The target is a DUF3486 family protein from Alcanivoracaceae.

Target sequence: MGYPVIIASPLLDEATVMGRRNFAVNLSDDQREELNKRIDDGAETLDELLAWLRRGKDPDFVSRSALGRYVHKRRARTRALESLAETAALPDEGGRSEALDLMMELATLRVKEARILDRLRELGVL

Starting minibinder sequence: SEEEEEVQEILGELKLVILTNLLKAIDENDPDDDEELDRVADEVQEENAEDFREYVSKRFDGKTADKLIKKFKKMYKILVELIKLAKN

Structure prediction before any mutation:
């Protein structure tokens, strides 16, 4: 099986695990996607989002402040992506978030490749 | 035009080059907070900016080169912000 050795980016993986723990890591992919969609639509208040997210769950699953921080970070990311599109050729709509994720992942793979190449040179193989 | 197509190719590739250089420096320096990350990023930006200026100055007239350098610096700041958002 050619499972790609996906380096979890130190920034993407380790920041999630070591620096910040939040309710979002416990959401399924579908739940996270729906939450993100509702945030991006901008039609719901924080309290409405909180009520929706808590349906069928322990009220302690997510605090209002934790959700507020998540919403703030999501909106800041969206604004930064809009700014990046203005400076470079990113997709106008749809796919900007995916393009960023792919670029971050590819950059992470290139860093791992460079580390491996450096080690091989140190060993005299290259 | 051919020049505009070349500029767009450069800008498209530049995002990935900047991200790769930033992530490499972050991996090597392991900054503890956003302030230290900014210092690492500024160091990387200074080095990359010198190389980028030399590259674009050989290929384009001064007006186009200056525009590309401005875009480089703006992209750099935005990409640093995106890295911080992903980390925090």
């Amino acid at each position: 099986m050619g499972y790609p050795v996906i380096i979890a980016s130190p920034l993407l993986d380790e920041a999630t695990v070591m620096g910040r723990r939040n309710f979002a890591v416990n959401l399924s992919d579908d739940q996270r996607e729906e939450l993100n969609k509702r945030i991006d639509d901008g039609a719901e208040t924080l309290d409405e989002l909180l009520a929706w997210l808590r349906r069928g769950k322990d009220p302690d699953f997510v605090s209002r402040s934790a959700l507020g921080r998540y919403v703030h970070k999501r909106r800041a990311r969206t604004r930064a992506l809009e700014s990046l599109a203005e400076t470079a050729a990113l997709p106008d709509e749809g796919g900007r978030s995916e393009a960023l994720d792919l670029m971050m992942e590819l950059a992470t793979l290139r860093v791992k490749e460079a580390r491996i190449l450096d080690r091989l040179r140190e060993l005299g193989v290259l | 035009s051919e020049e505009e197509e070349e500029v767009q190719e450069i800008l498209g590739e530049l995002k990935l080059v900047i991200l790769t250089n930033l992530l490499k420096a972050i991996d090597e320096n392991d900054p503890d907070d956003d302030e230290e990350l900014d210092r690492v990023a500024d160091e990387v930006q200074e080095e990359n900016a010198e190389d980028f200026r030399e590259y674009v100055s050989k290929r384009f007239d001064g007006k186009t080169a200056d525009k590309l350098i401005k875009k480089f610096k703006k992209m750099y700041k935005i990409l640093v912000e995106l890295i911080k958002l992903a980390k925090n």

All structures and effects on binding described here are computed predictions, and none has been measured.

## Variant 1: L79R

L79R is computed to be strongly unfavorable. Leu79, in the binder's third helix, only grazes target Leu84, yet with arginine there the binder has no reliable predicted placement. A long, charged side chain is probably hard to accommodate beside this nonpolar surface. The starting design remains the incumbent, the best design so far.

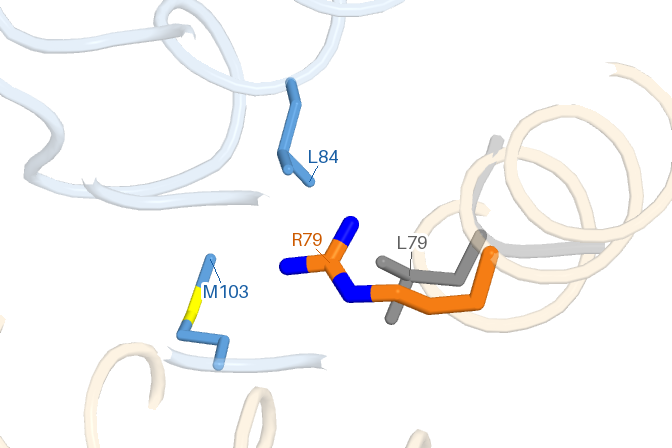
L79R laid onto the earlier pose near target Leu84 and Met103, with the old side chain gray, the new one orange and target residues blue. Here and below, any dashes link polar atoms that lie close in one sampled model; the text follows the consensus of the predictions, so the two can differ.

## Variant 2: I78Q

With I78Q, computed binding goes down sharply. The binder's Ile78, also in helix 3, rests against target Ala80, Ser83 and Leu84, whereas the glutamine variant finds no well-defined binding mode. This mostly nonpolar patch likely offers an amide too few hydrogen bonds to repay the loss of its surrounding water. Ile78 stays.

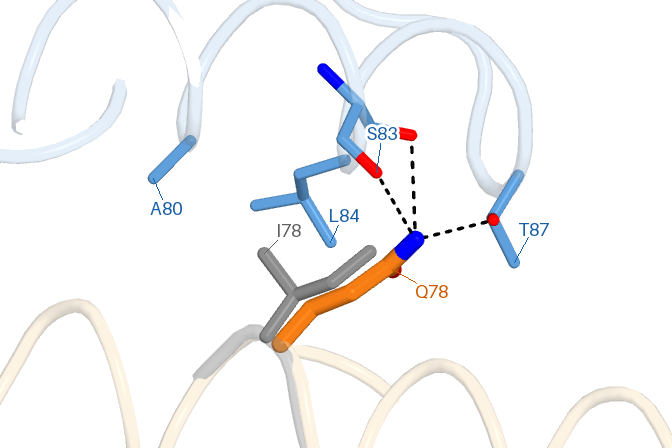
I78Q with target Ala80, Ser83, Leu84 and Thr87.

## Variant 3: D27E

D27E leaves computed binding about where it was. Asp27, in binder helix 1, lies against target Arg115 and forms a salt bridge with it. Glutamate keeps the bridge but loses the packing, and binder Thr20 loses its contact with target Arg110. The shared negative charge may matter more than side-chain length. The edit is not kept.

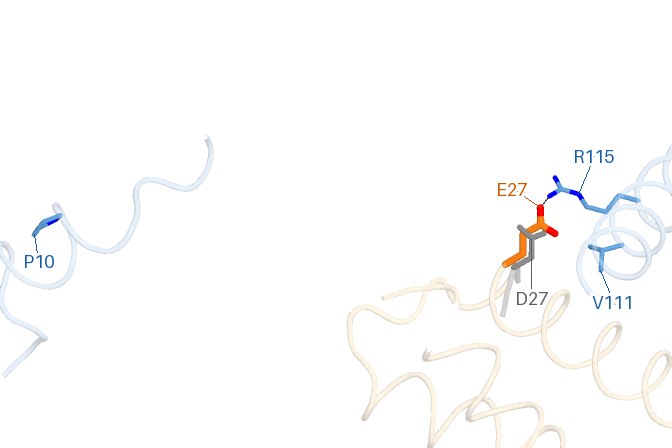
D27E with target Pro10, Val111 and Arg115.

## Variant 4: Q8L, L82H and L85I

When Q8L, L82H and L85I are made together, the modelled interface deteriorates badly. In the incumbent, Gln8 of helix 1 just brushes target Ala89. The two helix 3 leucines do more: Leu82 sits among target Arg77, Ala80, Leu81 and Leu100, and Leu85 lies on target Ala76 and Arg77.

The variant cannot be placed with confidence and is discarded. A polar histidine ring or an isoleucine branched close to the backbone could each disturb the packing, but the effects of the three edits cannot be separated.

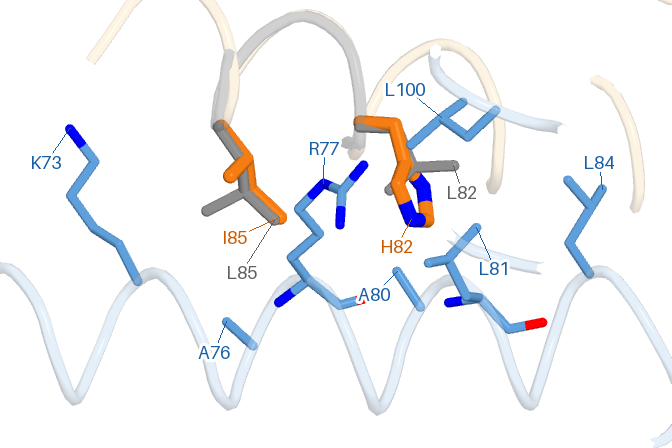
L82H and L85I laid onto the earlier pose, with target residues including Ala76, Arg77, Ala80, Leu81 and Leu100.

## Variant 5: A86D

A86D is computed to be favorable. Ala86, near the end of binder helix 3, scarcely reaches target Met104, while the larger aspartate packs against it. Elsewhere, binder Leu16 gains contact with target Met103, and binder Lys71 with target Thr87. Aspartate is no obvious partner for methionine, so the local contact explains little, and the gain may reflect closer seating overall. This variant becomes the incumbent.

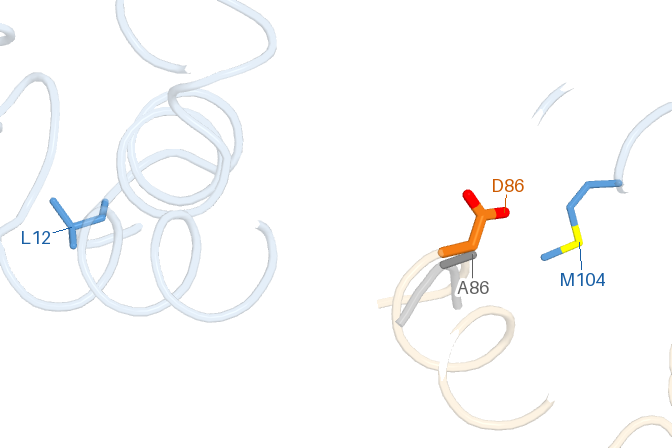
A86D with target Leu12 and Met104.

## Variant 6: L19A

By the score, L19A is roughly level with the incumbent. Leu19 of binder helix 1 presses on target Met103 and Met104, while alanine only skims Met104 and Ala107.

Other contacts rearrange. Binder Lys15, Met75 and Leu79 pick up target Leu100, Leu84 and Met104, respectively. Meanwhile, Lys15 loses a hydrogen bond to the backbone of target Ala89, and binder Leu82 leaves target Arg77 and Leu100. Gains and losses appear to cancel, and the incumbent stands.

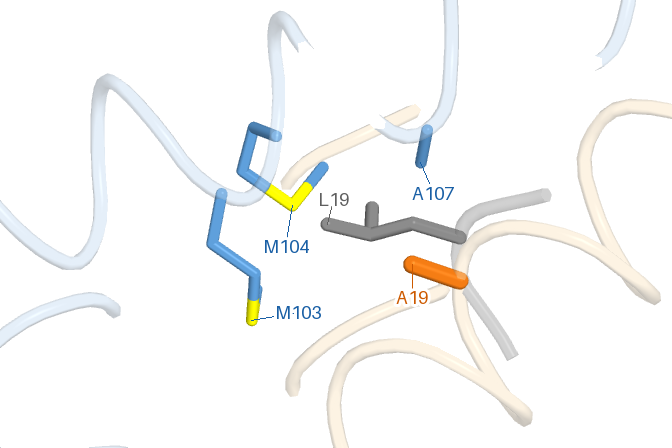
L19A with target Met103, Met104 and Ala107.

## Variant 7: L23K

L23K is computed to be about neutral. The binder's Leu23, in helix 1, contacts target Ala107. Lysine keeps that contact and also reaches target Met104 and Thr108, although binder Leu16 parts from target Met103. The hydrocarbon stem of lysine can plausibly stand in for leucine, but touching more residues brings no predicted advantage. The edit is set aside.

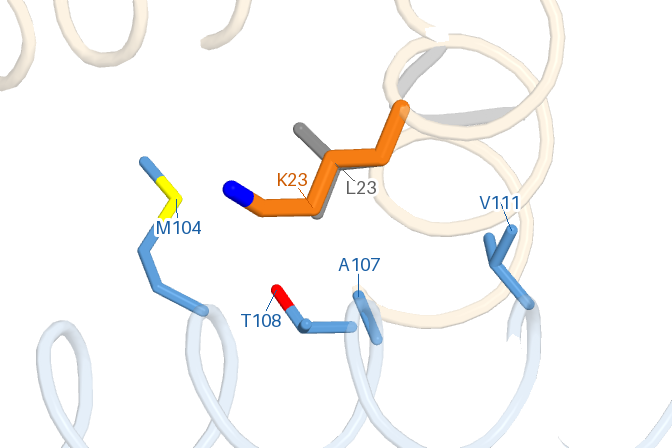
L23K with target Met104, Ala107, Thr108 and Val111.

## Variant 8: L85Q

Computed binding goes down steeply with L85Q. In the incumbent, Leu85 of helix 3 lies across target Lys73, Ala76 and Arg77, and with glutamine no dependable complex emerges. Lysine and arginine have long nonpolar stems beneath their charged tips, which may explain why a leucine suits this patch better than an amide does. Leu85 is retained.

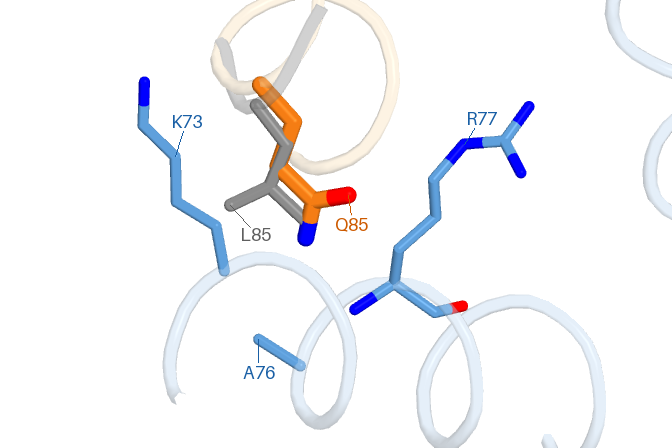
L85Q laid onto the earlier pose, with target Lys73, Ala76 and Arg77.

## Variant 9: L19E

The L19E variant is far inferior by the score. Binder Leu19 normally meets target Met103 and Met104, and glutamate leaves the binder's placement uncertain. Since alanine is tolerated here, the loss of leucine's bulk is an unlikely cause. Burying a negative charge against two methionines is the more probable cost. The incumbent is unchanged.

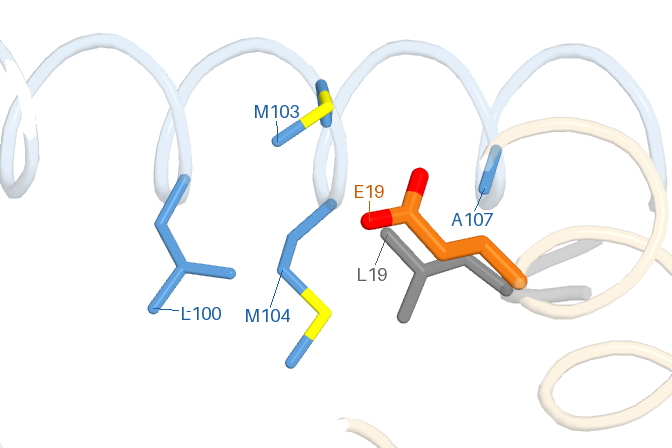
L19E laid onto the earlier pose, with target Leu100, Met103, Met104 and Ala107.

## Variant 10: K15P

With K15P, the modelled interface improves. Lys15, in binder helix 1, contacts target Leu84, Leu90 and Met103 and donates a hydrogen bond to the backbone of Ala89. Proline gives up that bond and sits against target Ala88 and Met103.

Proline usually strains a helix, but here a compact, uncharged ring may suit the nonpolar surroundings well enough to outweigh that cost. K15P joins A86D in the new incumbent.

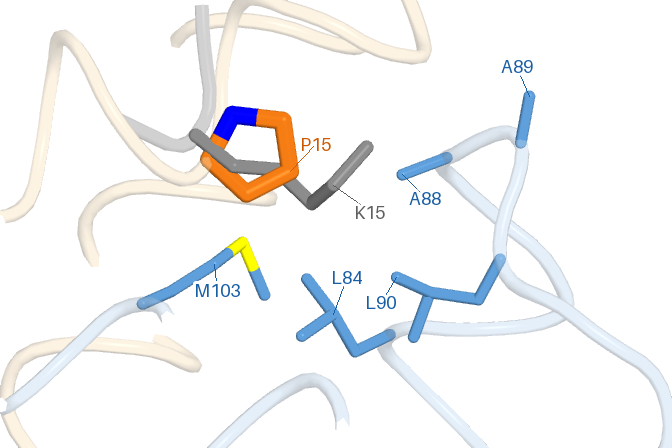
K15P with target Leu84, Ala88, Ala89, Leu90 and Met103.

## Variant 11: G12N, K24I and L82I

The combination of G12N, K24I and L82I is computed to be highly unfavorable. In binder helix 1, Gly12 and Lys24 make only glancing contact with target Ala89 and Val111, respectively. Binder Leu82 nestles among target Arg77, Ala80, Leu81 and Leu100. The variant has no trustworthy bound arrangement, so there are no new contacts to show which edit is responsible. None is carried forward from this variant.

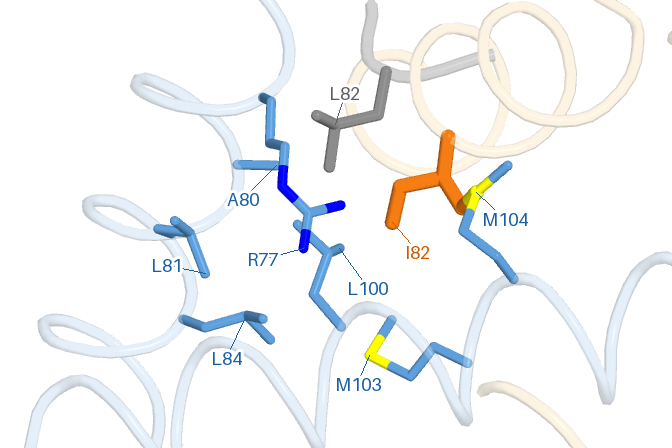
L82I with target residues including Arg77, Ala80, Leu81 and Leu100.

## Variant 12: L11K

L11K sends computed binding down by a wide margin. Leu11 of binder helix 1 lies at the fringe of target Thr87, Ala88 and Ala89, where a helix gives way to a loop. With lysine, the binder settles into no convincing position. These target residues offer no countercharge, and the leucine might also support the binder's own fold, but its light contacts do not explain so large a loss. Leu11 stays.

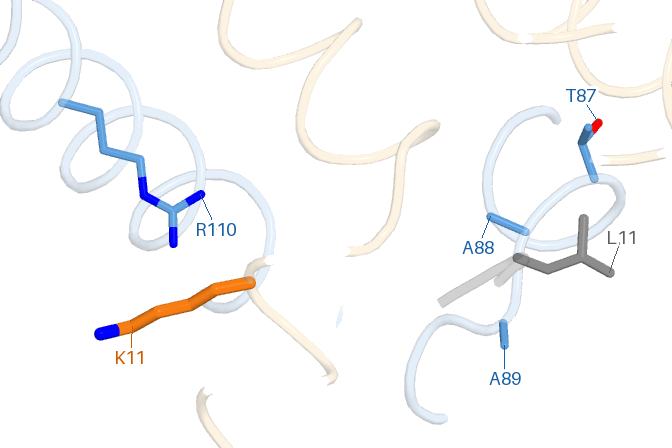
L11K laid onto the earlier pose, with target Thr87, Ala88, Ala89 and Arg110.

## Variant 13: K87S

K87S makes no appreciable difference to computed binding. At this position, at the end of binder helix 3, neither lysine nor serine holds a lasting contact with the target. That probably explains why both length and charge can be removed at so little cost. The incumbent keeps Lys87.

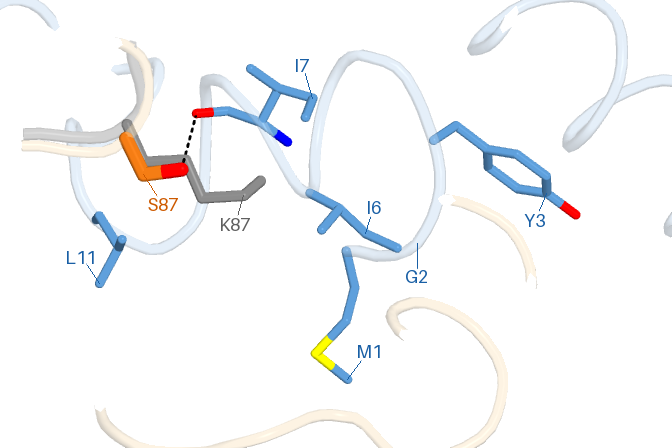
K87S with target Met1, Gly2, Tyr3, Ile6, Ile7 and Leu11.

## Variant 14: L82I

On its own, L82I is about equal to the incumbent by the score. Isoleucine preserves the contacts of binder Leu82 with target Ala80 and Leu100 but drops those with Arg77 and Leu81. Binder Asp86 gains a salt bridge to target Arg77, perhaps in compensation, while binder Leu16 loses target Ala107.

The edit is not adopted. Its neutrality suggests that the loss in variant 11 comes from G12N, K24I or the edits acting together.

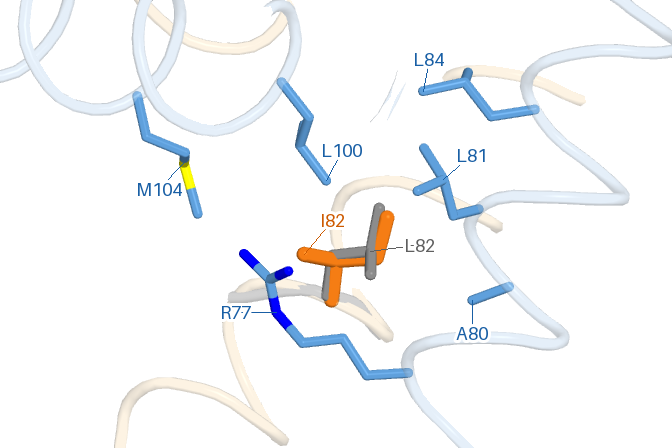
L82I with target Arg77, Ala80, Leu81, Leu84, Leu100 and Met104.

## Variant 15: P31A, K71W and I78V

Under P31A, K71W and I78V, the modelled interface deteriorates markedly. Binder position 31, in a loop, has no stable target contact as either proline or alanine. In helix 3, Trp71 touches target Thr87 just as lysine does, while Val78 keeps target Ala80 and Leu84 but loses Ser83.

The binder also shifts on the target. Thinner packing at position 78, the bulk of tryptophan or a looser loop could each contribute, and none is isolated. All three edits are dropped.

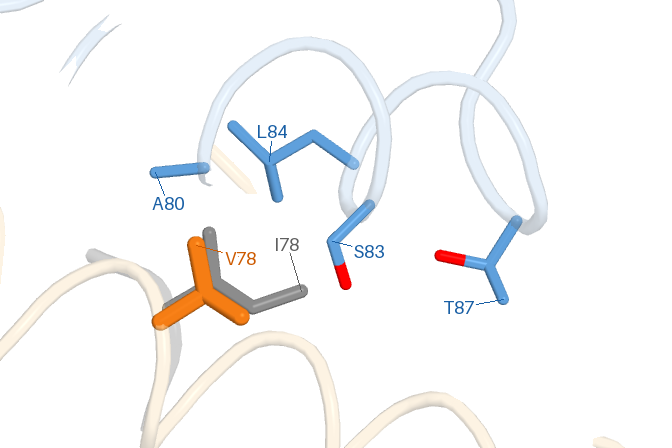
I78V with target Ala80, Ser83, Leu84 and Thr87.

## Variant 16: G12N, L19A and L79V

With G12N, L19A and L79V together, computed binding goes up. Binder Asn12 lightly touches target Leu90 and Met103, where glycine grazed Ala89. Binder Ala19 keeps target Met104 but gives up Met103, and binder Val79 adds target Met104 to the contact that leucine had with Leu84.

Early in binder helix 1, Gln8 now hydrogen-bonds to the backbone of target Ala88 and rests on Ala89, and binder Leu11 closes on Ala88. Binder Pro15 loses target Ala88 and Met103, and binder Leu82 loses target Arg77.

Smaller side chains at positions 19 and 79 may let the two helices reseat around target Met104. L19A alone was neutral in an earlier background, and no single edit can be credited. All three pass into the new incumbent.

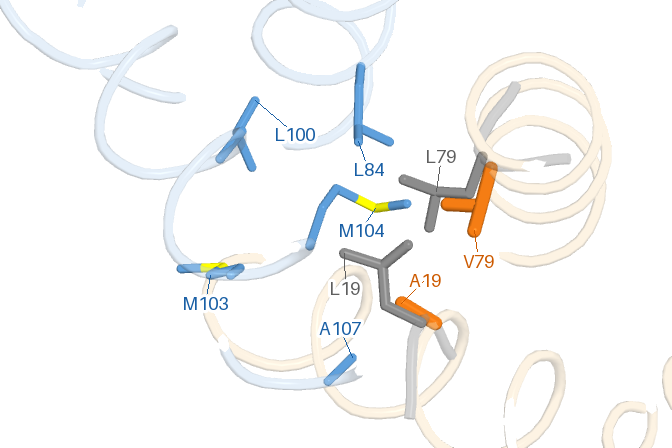
L19A and L79V with target Leu84, Leu100, Met103, Met104 and Ala107.

## Variant 17: K74L

K74L is computed to be very unfavorable. Lys74, in binder helix 3, leans on target Thr87. The leucine variant docks differently, with Leu74 against target Leu84, Ala85, Ala88, Leu90, Leu100 and Met103. An added hydrophobic side chain at the rim may draw the target's nonpolar patch onto another part of the binder, at the expense of the original fit. The incumbent keeps Lys74.

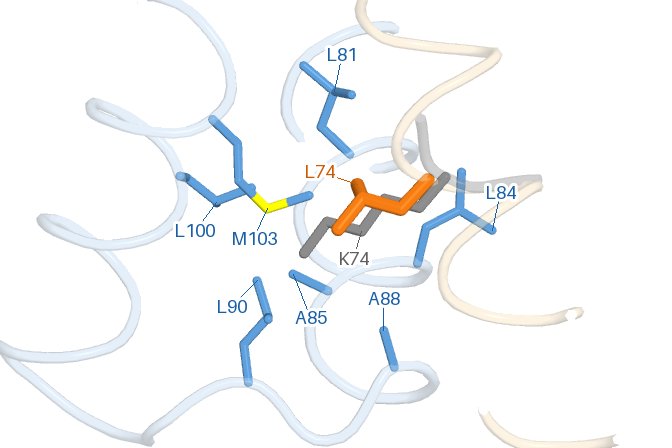
K74L with the old binder laid onto the new pose, among target residues including Leu84, Ala88, Leu90, Leu100 and Met103.

## Variant 18: Q8R, L23I and L82Q

The variant carrying Q8R, L23I and L82Q is much inferior by the score. Binder Arg8 makes no persistent contact, forfeiting glutamine's hydrogen bond to target Ala88 and its packing with Ala89. Binder Ile23 adds target Thr108 and Val111 to Ala107. Binder Gln82 keeps target Met104 but trades Ala80 and Leu81 for Leu100.

As the binder shifts, its Pro15 moves from target Leu100 to Met103 and its Ile83 gains Met104, while its Leu16 and Asp27 lose Met103 and Val111, respectively. The lost hydrogen bond and the polar side chain at position 82 are plausible causes, though neither is tested alone. The edits are rejected.

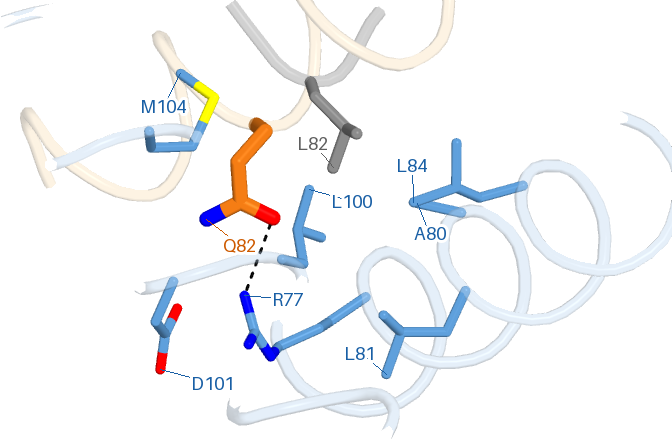
L82Q with target residues including Ala80, Leu81, Leu100 and Met104.

## The resulting design

The best design overall is variant 16, which carries G12N, K15P, L19A, L79V and A86D. It is far superior to the starting design by the score, and its interface is predicted with confidence.

Final sequence: SEEEEEVQEILNELPLVIATNLLKAIDENDPDDDEELDRVADEVQEENAEDFREYVSKRFDGKTADKLIKKFKKMYKIVVELIKLDKN

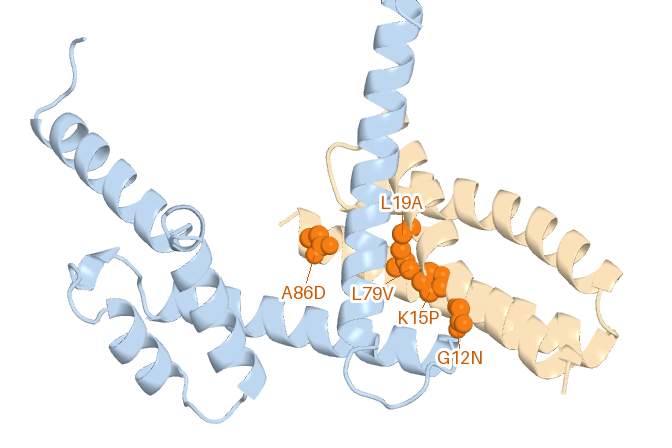
The whole final complex, with the target pale blue, the binder pale orange and side chains that differ from the start shown as orange spheres.

The predictions favor a binder that lays two helices over the target's nonpolar surface around Ala80, Leu84, Met103 and Met104. On binder helix 3, Met75, Ile78, Val79, Leu82 and Leu85 supply the hydrophobic packing, and isoleucine is tolerated at position 82. On helix 1, Leu16 spans target Met103, Leu106, Ala107 and Arg110. Compact side chains suit its neighbors: proline is favored over lysine at binder position 15, and Ala19 does well in combination with Asn12 and Val79.

Polar contacts border this core. Binder Asp27 pairs with target Arg115, where glutamate serves about equally, and binder Asp86 pairs with target Arg77. Binder Gln8 and Lys71 hydrogen-bond to the backbone of target Ala88 and Thr87, respectively, and the backbone at the binder's C-terminal end engages target Lys73. There is some latitude at binder positions 23 and 87, which accept lysine and serine, respectively.

The predictions argue against glutamine at binder positions 78 and 85, and against the charged side chains tried at positions 11, 19 and 79, even where the original contact looks slight. They also disfavor leucine in place of Lys74 at the rim, where more contacts for one residue come with a different docking and much weaker computed binding.